Engineer: The target is 4-hydroxybenzoyl-CoA thioesterase from Alphaproteobacteria: MLEYSVSFGDCDPAGIVFYPRTYAWFDRAFHDWLRNFGGHGKICQTLGAVGIGLLEAKAQFRRPMRDGDRLRIALSIEEWGRKTLRLGYEITVAGEVAAVGGELRGLFTPAGDAIVASDIEVLRKLLGEDG

The starting minibinder is: MREAEVVVGGKRYLARLEPSEDGLELTVRFVNLDDPTDTAEIVHRALEPDGRYVGVEFRSSSAIFRGPYVPLSDLLEYMEIAARFVDAFAAE

In silico complex, binder last:
């Protein structure tokens, strides 16, 4: 759970949040969650990875978000694939859903001079997502 | 504006806006001028009467991951460029 106060700099001239900001907030919520496990850098060091990278991102906007709104951003794990992690996001303002979103991420590791997507099981286990 | 050369993450792309047949989705597709397997798209779905979109989606189909992933800064660059294409299309 991440909390954020919308500022004028997040908005278009009509005072409504410019939607790419929403994706920055999803990314921040993801890395805030990873902080519980030492953060992105430490997790990648432990796993021998270069990054937990974006493949897809999406959002649906249900209500405008405006300058001065206080946002609550909730993250959930929707699915562990073999090489991918699917994340869900919900943004609420004063208890009402303003946006929902999602991301697809992979685990990227070195392979010689290249970087490849690898099985994500080691990340799943590190995050304690197997029970 | 339906097509232009742009820069994202220091790489040159041809960006092209492609409306769906029913006009409810506007796709801006990016193809790396030096590597046609490096592609991305931003899809804007349906406008509300006040000009807001009800959905926006990003996908990347690069076949080569020589950097760590799509950085947030690159995603935001794609989206800001795509928004300009969509705004120009809406003004036609």
């Amino acid at each position: 759970m991440l909390e954020y106060s919308v500022s004028f700099g997040d908005c278009d001239p009509a005072g409504i949040v410019f939607y790419p900001r929403t994706y920055a907030w999803f990314d921040r919520a993801f890395h805030d969650w990873l902080r519980n496990f030492g953060g992105h850098g430490k997790i990648c060091q432990t796993l021998g990875a270069v990054g937990i990278g974006l493949l897809e991102a999406k959002a649906q906007f249900r209500r405008p978000m405006r300058d001065g709104d206080r946002l609550r951003i909730a993250l959930s794990i929707e699915e562990w694939g073999r090489k991918t992690l699917r994340l869900g996001y919900e943004i609420t303002v004063a208890g009402e859903v303003a946006a929902v979103g999602g991301e697809l991420r992979g685990l990227f590791t070195p392979a010689g001079d290249a970087i490849v997507a690898s099985d994500i099981e080691v990340l799943r286990k590190l995050l304690g997502e197997d029970g | 504006m339906r097509e232009a050369e742009v820069v994202v993450g220091g790489k040159r792309y041809l960006a092209r806006l492609e409306p769906s047949e029913d006009g409810l989705e506007l796709t801006v597709r990016f193809v790396n001028l030096d590597d046609p397997t490096d592609t991305a798209e931003i899809v804007h779905r349906a406008l509300e009467p006040d000009g807001r979109y009800v959905g926006v989606e990003f996908r990347s189909s690069s076949a080569i991951f020589r950097g760590p992933y799509v950085p947030l800064s690159d995603l935001l660059e794609y989206m800001e460029i795509a928004a300009r294409f969509v705004d120009a299309f809406a003004a036609e």

Analyst: All structures and binding outcomes here are computed predictions, not measurements.

Engineer: Are the binder mutations V54S, V56R and Y69L together beneficial, detrimental or neutral?

Analyst: Neutral, as predicted. The binder shifts, losing backbone hydrogen bonds to target Ala57, Ala59 and Phe61, and Leu69 loses target Gly51. New hydrogen bonds from binder Ser61 to target Tyr23 may compensate.

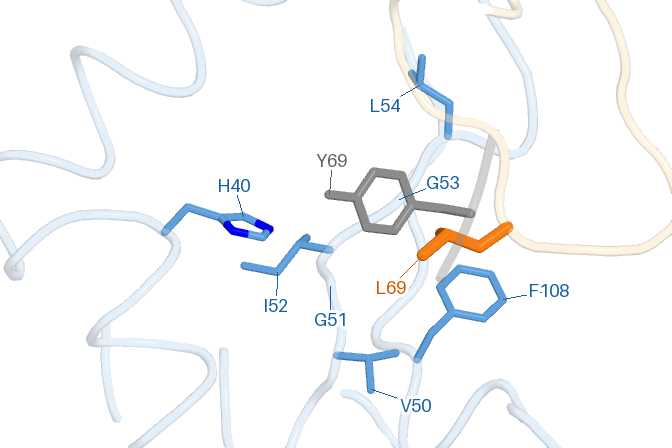
Y69L near target Gly53 and Phe108, with old side chains gray, new ones orange and target residues blue. Dashes in these pictures mark polar contacts in a single prediction; the text goes by what most predictions agree on, which may be fewer bonds.

Engineer: Is the F58Y, L75T, M79Q variant an upgrade or a downgrade?

Analyst: A large predicted downgrade. Tyr58 keeps its backbone bond to target Ala57, but Thr75 leaves target Tyr23, and Gln79 puts an amide against target Pro20 and Tyr23. That patch probably prefers nonpolar partners.

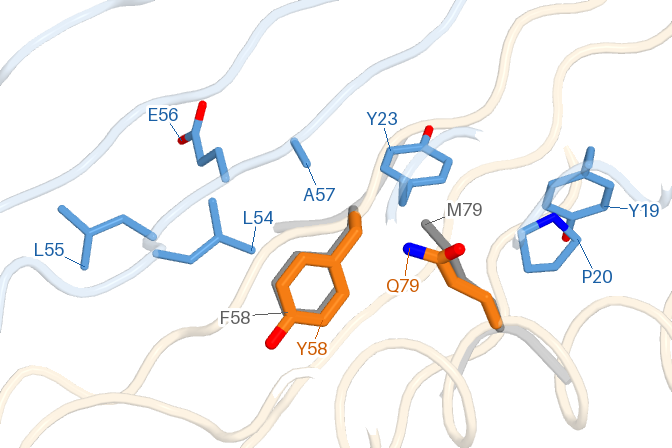
M79Q and F58Y with target Tyr19, Pro20, Tyr23 and Ala57.

Engineer: Do H44V, G55I, L72N and M79I weaken or strengthen binding?

Analyst: They weaken predicted binding sharply. Val44 cannot make histidine's hydrogen bond to target Tyr19, and the binder's backbone bonds to target Phe61 and Tyr23 disappear. Ile55 reaches target Tyr19 and Asn72 hydrogen-bonds to target Asp27, apparently without making up the loss.

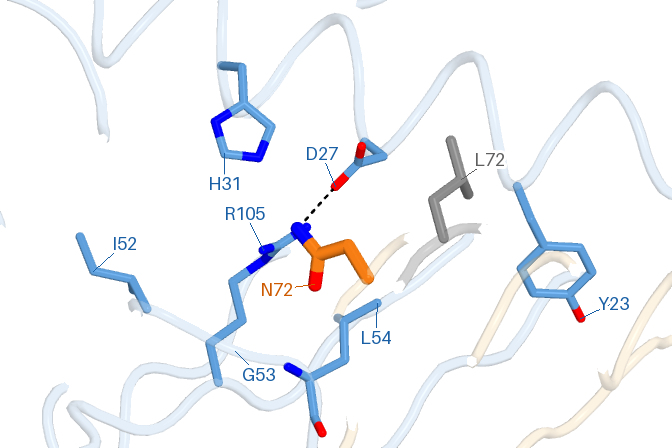
L72N near target Tyr23, Asp27 and Leu54.

Engineer: Would you keep or drop G67V, Y69F, L72F?

Analyst: Drop it; predicted binding suffers. The loop mutations at 67 and 69 gain no contacts. On the helix, Phe72 spreads onto target Tyr23 and Leu54 while binder Leu75 loses that tyrosine, so the ring may crowd its neighbor.

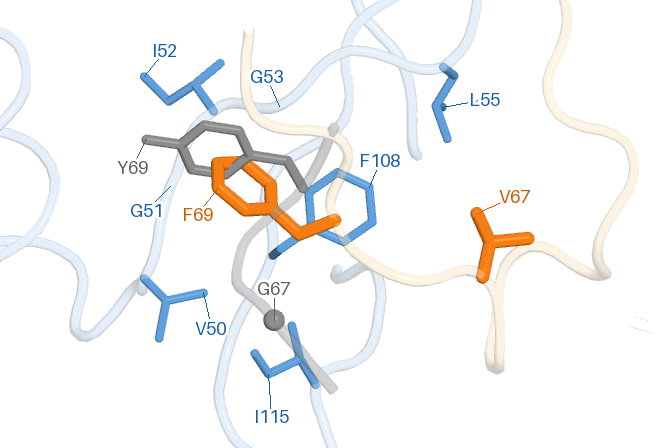
Y69F and G67V near target Gly53, Phe108 and Ile115.

Engineer: Which label fits E57R, F58V, V70M, L72K?

Analyst: Strongly detrimental, by prediction. No reliable bound arrangement emerges, so contacts cannot explain it. Arg57 might repel target Lys58, which the original glutamate lies against, but that is conjecture.

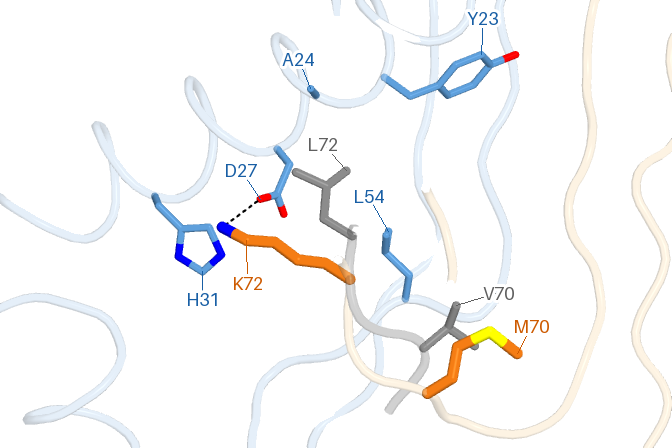
L72K and V70M with target Ala24, Asp27 and Leu54.

Engineer: Upgrade or downgrade for G55V, G67V, P68E, L76F?

Analyst: A steep downgrade in the model. Val55 gains target Tyr19 and Tyr23, Val67 gains target Ile115 and Val116, and Phe76 adds target Ala24. Yet binder Val54 loses its backbone bond to target Phe61, as it does alongside G55I. A branched residue at 55 may disturb the strand pairing.

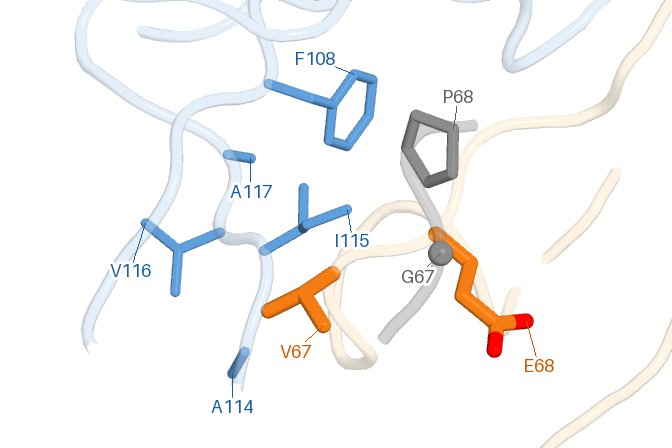
G67V and P68E near target Phe108, Ile115 and Val116, with the old binder overlaid on the new pose.

Engineer: Does binding weaken or strengthen with H44Y, V54N, E57R, M79F?

Analyst: It is predicted to weaken. Each mutated position keeps its partners, including the hydrogen bond from 44 to target Tyr19. Only binder Phe58's contact with target Glu56 goes, which explains little.

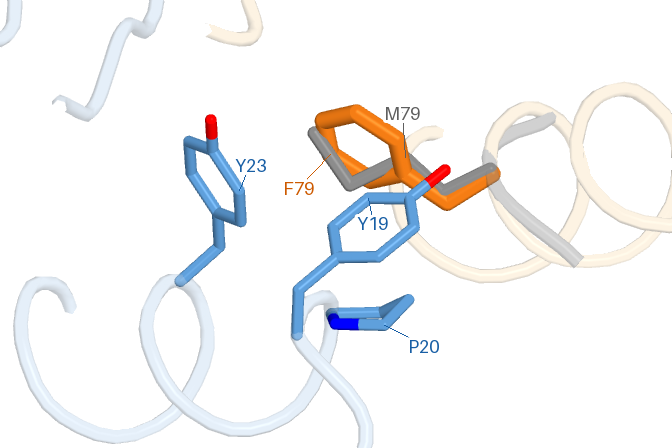
M79F with target Tyr19, Pro20 and Tyr23.

Engineer: Keep or drop H44L, R52F, L76W?

Analyst: Drop it; modelled binding suffers badly. Leu44 forfeits the hydrogen bond to target Tyr19, and Phe52 loses arginine's hold on target Ile16 and Pro64. Trp76 moves from target Pro20 to Arg21 and Ala24, perhaps too bulky for leucine's place.

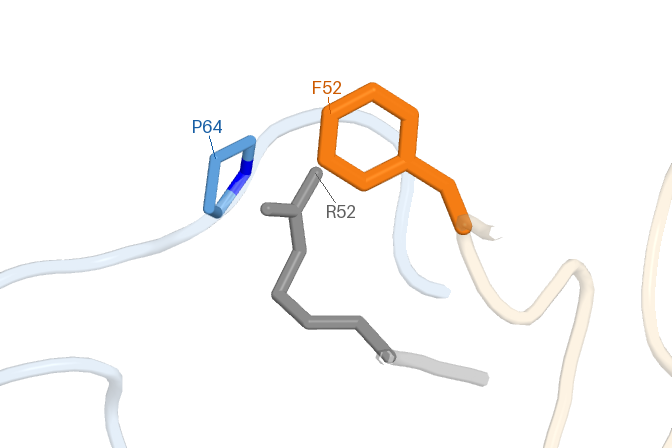
R52F near target Pro64, with the old binder overlaid on the new pose.

Engineer: How would you label I42V, I64P, L72I?

Analyst: Beneficial in the prediction, so this becomes the baseline. Val42 and Pro64 only graze the target, and Ile72 keeps target Asp27 but releases Ala24. Binder Leu76 picks up that alanine, and binder Glu80 reaches target Pro20. The helix may sit better, though no single mutation can take the credit.

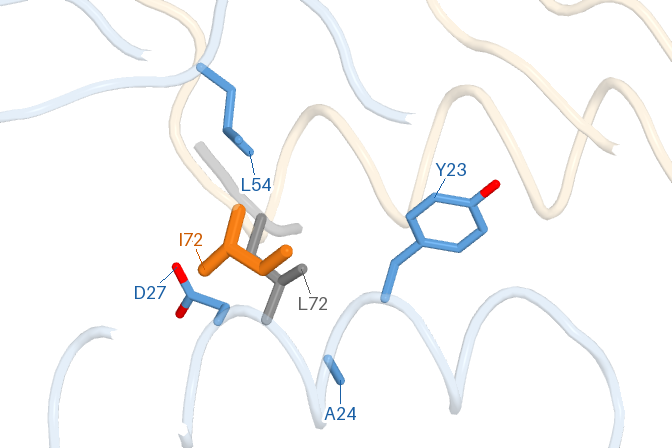
L72I with target Tyr23, Ala24, Asp27 and Leu54.

Engineer: Is V54E, R59M, P71A, E80A an upgrade or a downgrade?

Analyst: A predicted sideways move, so the baseline stands. Glu54 retains the bond to target Phe61, which needs only backbone atoms, and Met59 still meets target Glu56. Ala80 gives up target Phe18 and Pro20, suggesting those contacts are dispensable.

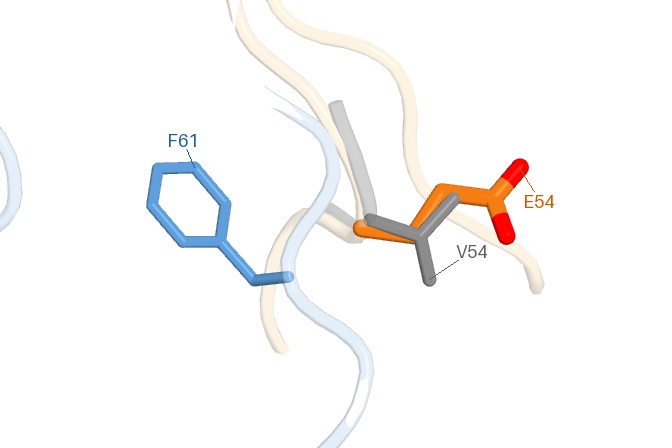
V54E beside target Phe61.

Engineer: Do V42T, V56W, F65E and E80F weaken or strengthen binding?

Analyst: They weaken it greatly, the model says. Trp56 and Phe80 reach no new partners despite their size. Glu65 loses phenylalanine's contact with target Lys83, despite the opposite charges, and binder Leu75 loses target Leu54. Poorer nonpolar packing may be responsible.

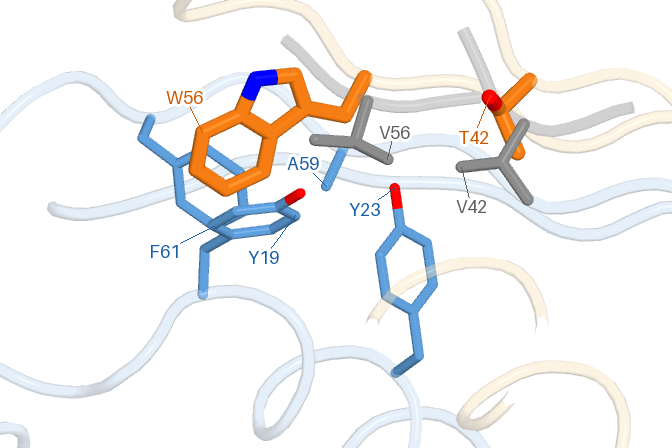
V56W and V42T near target Tyr19, Tyr23, Ala59 and Phe61.

Engineer: Would you keep L14R, Y53E, S60P, L76P?

Analyst: Drop it; expected binding falls steeply. Proline has no backbone amide hydrogen, and Pro60 loses serine's hydrogen bonds to target Leu55. Pro76 withdraws from target Ala24 and may distort the helix. Glu53 trades target Tyr19 and Phe61 for a salt bridge to Arg62, without rescuing the variant.

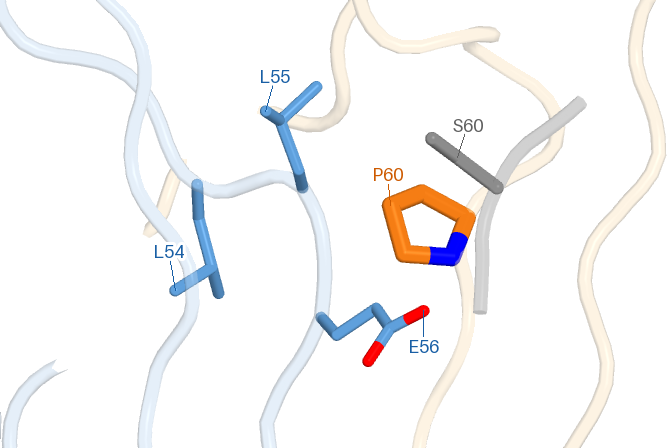
S60P with target Leu54, Leu55 and Glu56.

Engineer: Beneficial, detrimental or neutral for V54A, F65Y, V70F, E80K?

Analyst: Detrimental, as computed. Phe70 loses valine's packing and backbone bond with target Leu54, and binder Leu75 loses that leucine too, plausibly loosening this edge. Tyr65 swings from target Lys83 to Gly53 and Phe108.

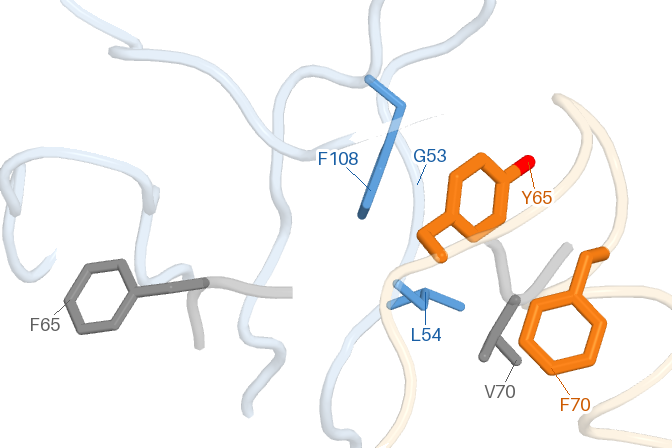
F65Y and V70F near target Gly53, Leu54 and Phe108, with the old binder overlaid on the new pose.

Engineer: Is H44R, V54S, G55Y an upgrade or a downgrade?

Analyst: A predicted downgrade. Ser54 preserves the backbone pairing and Tyr55 finds target Lys58, but Arg44 abandons target Tyr19. Losing histidine's hydrogen bond and packing is a plausible cause.

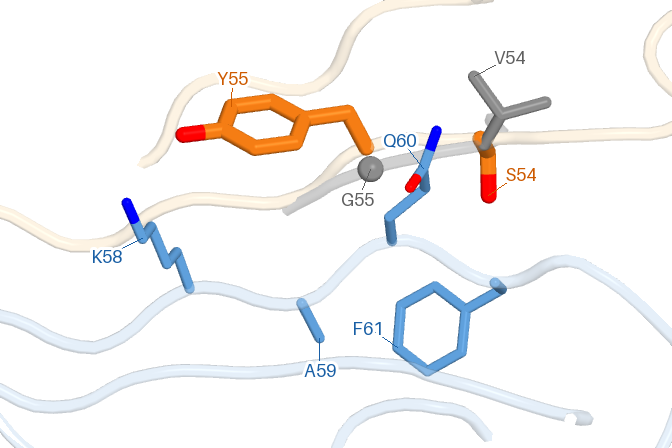
V54S and G55Y with target Lys58, Ala59, Gln60 and Phe61.

Engineer: Do Y53F, V56L, V70I and E80V weaken or strengthen binding?

Analyst: They markedly weaken predicted binding. Leu56 keeps valine's partners, but Phe53 leaves target Tyr19, Ile70 retains only its backbone bond to target Leu54, and binder Val54 unpairs from target Phe61. Even modest added bulk may strain the fit.

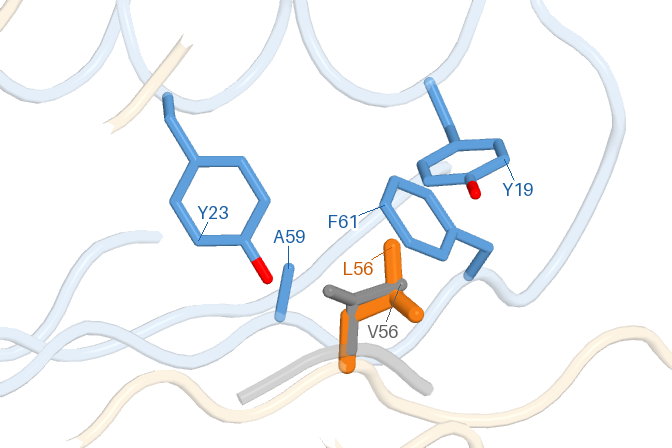
V56L with target Tyr19, Tyr23, Ala59 and Phe61.

Engineer: Keep or drop V54I, S62K, L76M, E80D?

Analyst: Drop it; computed binding is much worse. Met76 adds target Tyr23, while the shorter Asp80 loses target Pro20. Binder Phe65 and Val70 lose their packing against target Lys83 and Leu54, respectively. These changes don't clearly explain so large a fall.

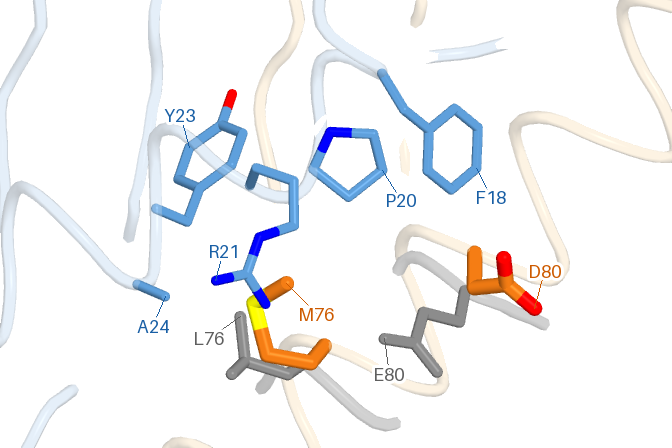
L76M and E80D with target Phe18, Pro20, Tyr23 and Ala24.

Engineer: Which label goes to D50G, Y53I, P68S, M79L?

Analyst: Beneficial by prediction, making it the new baseline. Gly50, Ile53 and Ser68 have little or no target contact. Leu79 loses a backbone hydrogen bond but still covers target Tyr19, Pro20 and Tyr23. Binder Leu76 gains target Tyr23, and binder Pro64 settles against target Leu55 and Lys83. Snugger nonpolar packing may explain the combined gain.

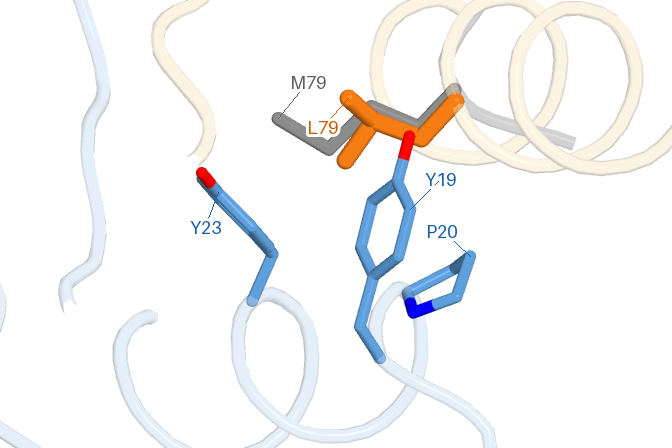
M79L with target Tyr19, Pro20 and Tyr23.

Engineer: Which design is best overall?

Analyst: This baseline, which carries I42V, D50G, Y53I, I64P, P68S, L72I and M79L. It has a confidently modelled interface and far better predicted binding than the start: MREAEVVVGGKRYLARLEPSEDGLELTVRFVNLDDPTDTAEVVHRALEPGGRIVGVEFRSSSAPFRGSYVPISDLLEYLEIAARFVDAFAAE

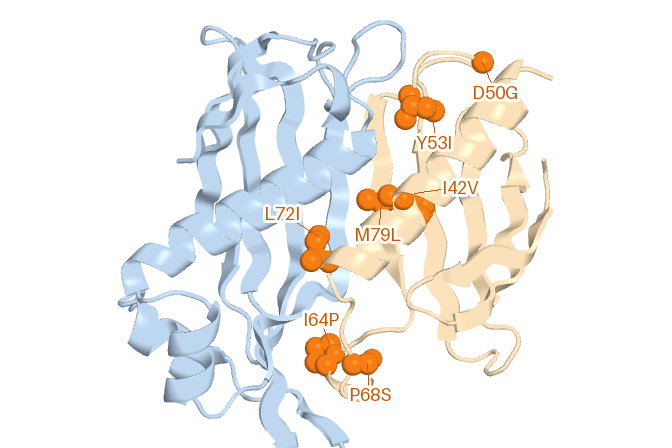
The final complex, with the target pale blue, the binder pale orange and the changed side chains as orange spheres.

Engineer: What does this target want from a binder?

Analyst: The predictions favor backbone pairing from binder Val54, Val56 and Phe58 to target Phe61, Ala59 and Ala57, plus binder Val70 against target Leu54. Position 54 accepts varied side chains, whereas Gly55, Val56 and Val70 seem best left compact.

They also favor an aliphatic helix face, with binder Ile72, Leu75, Leu76 and Leu79 covering target Tyr19, Pro20, Tyr23, Ala24 and Asp27. Binder His44 hydrogen-bonds to target Tyr19, Pro64 rests on target Leu55 and Lys83, and Tyr69 lies against target Phe108.

The predictions disfavor aromatic or polar replacements at 72, 75, 76 and 79, replacing His44, and proline in the pairing strand or at 76. Because mutations always come in groups, each preference is an inference.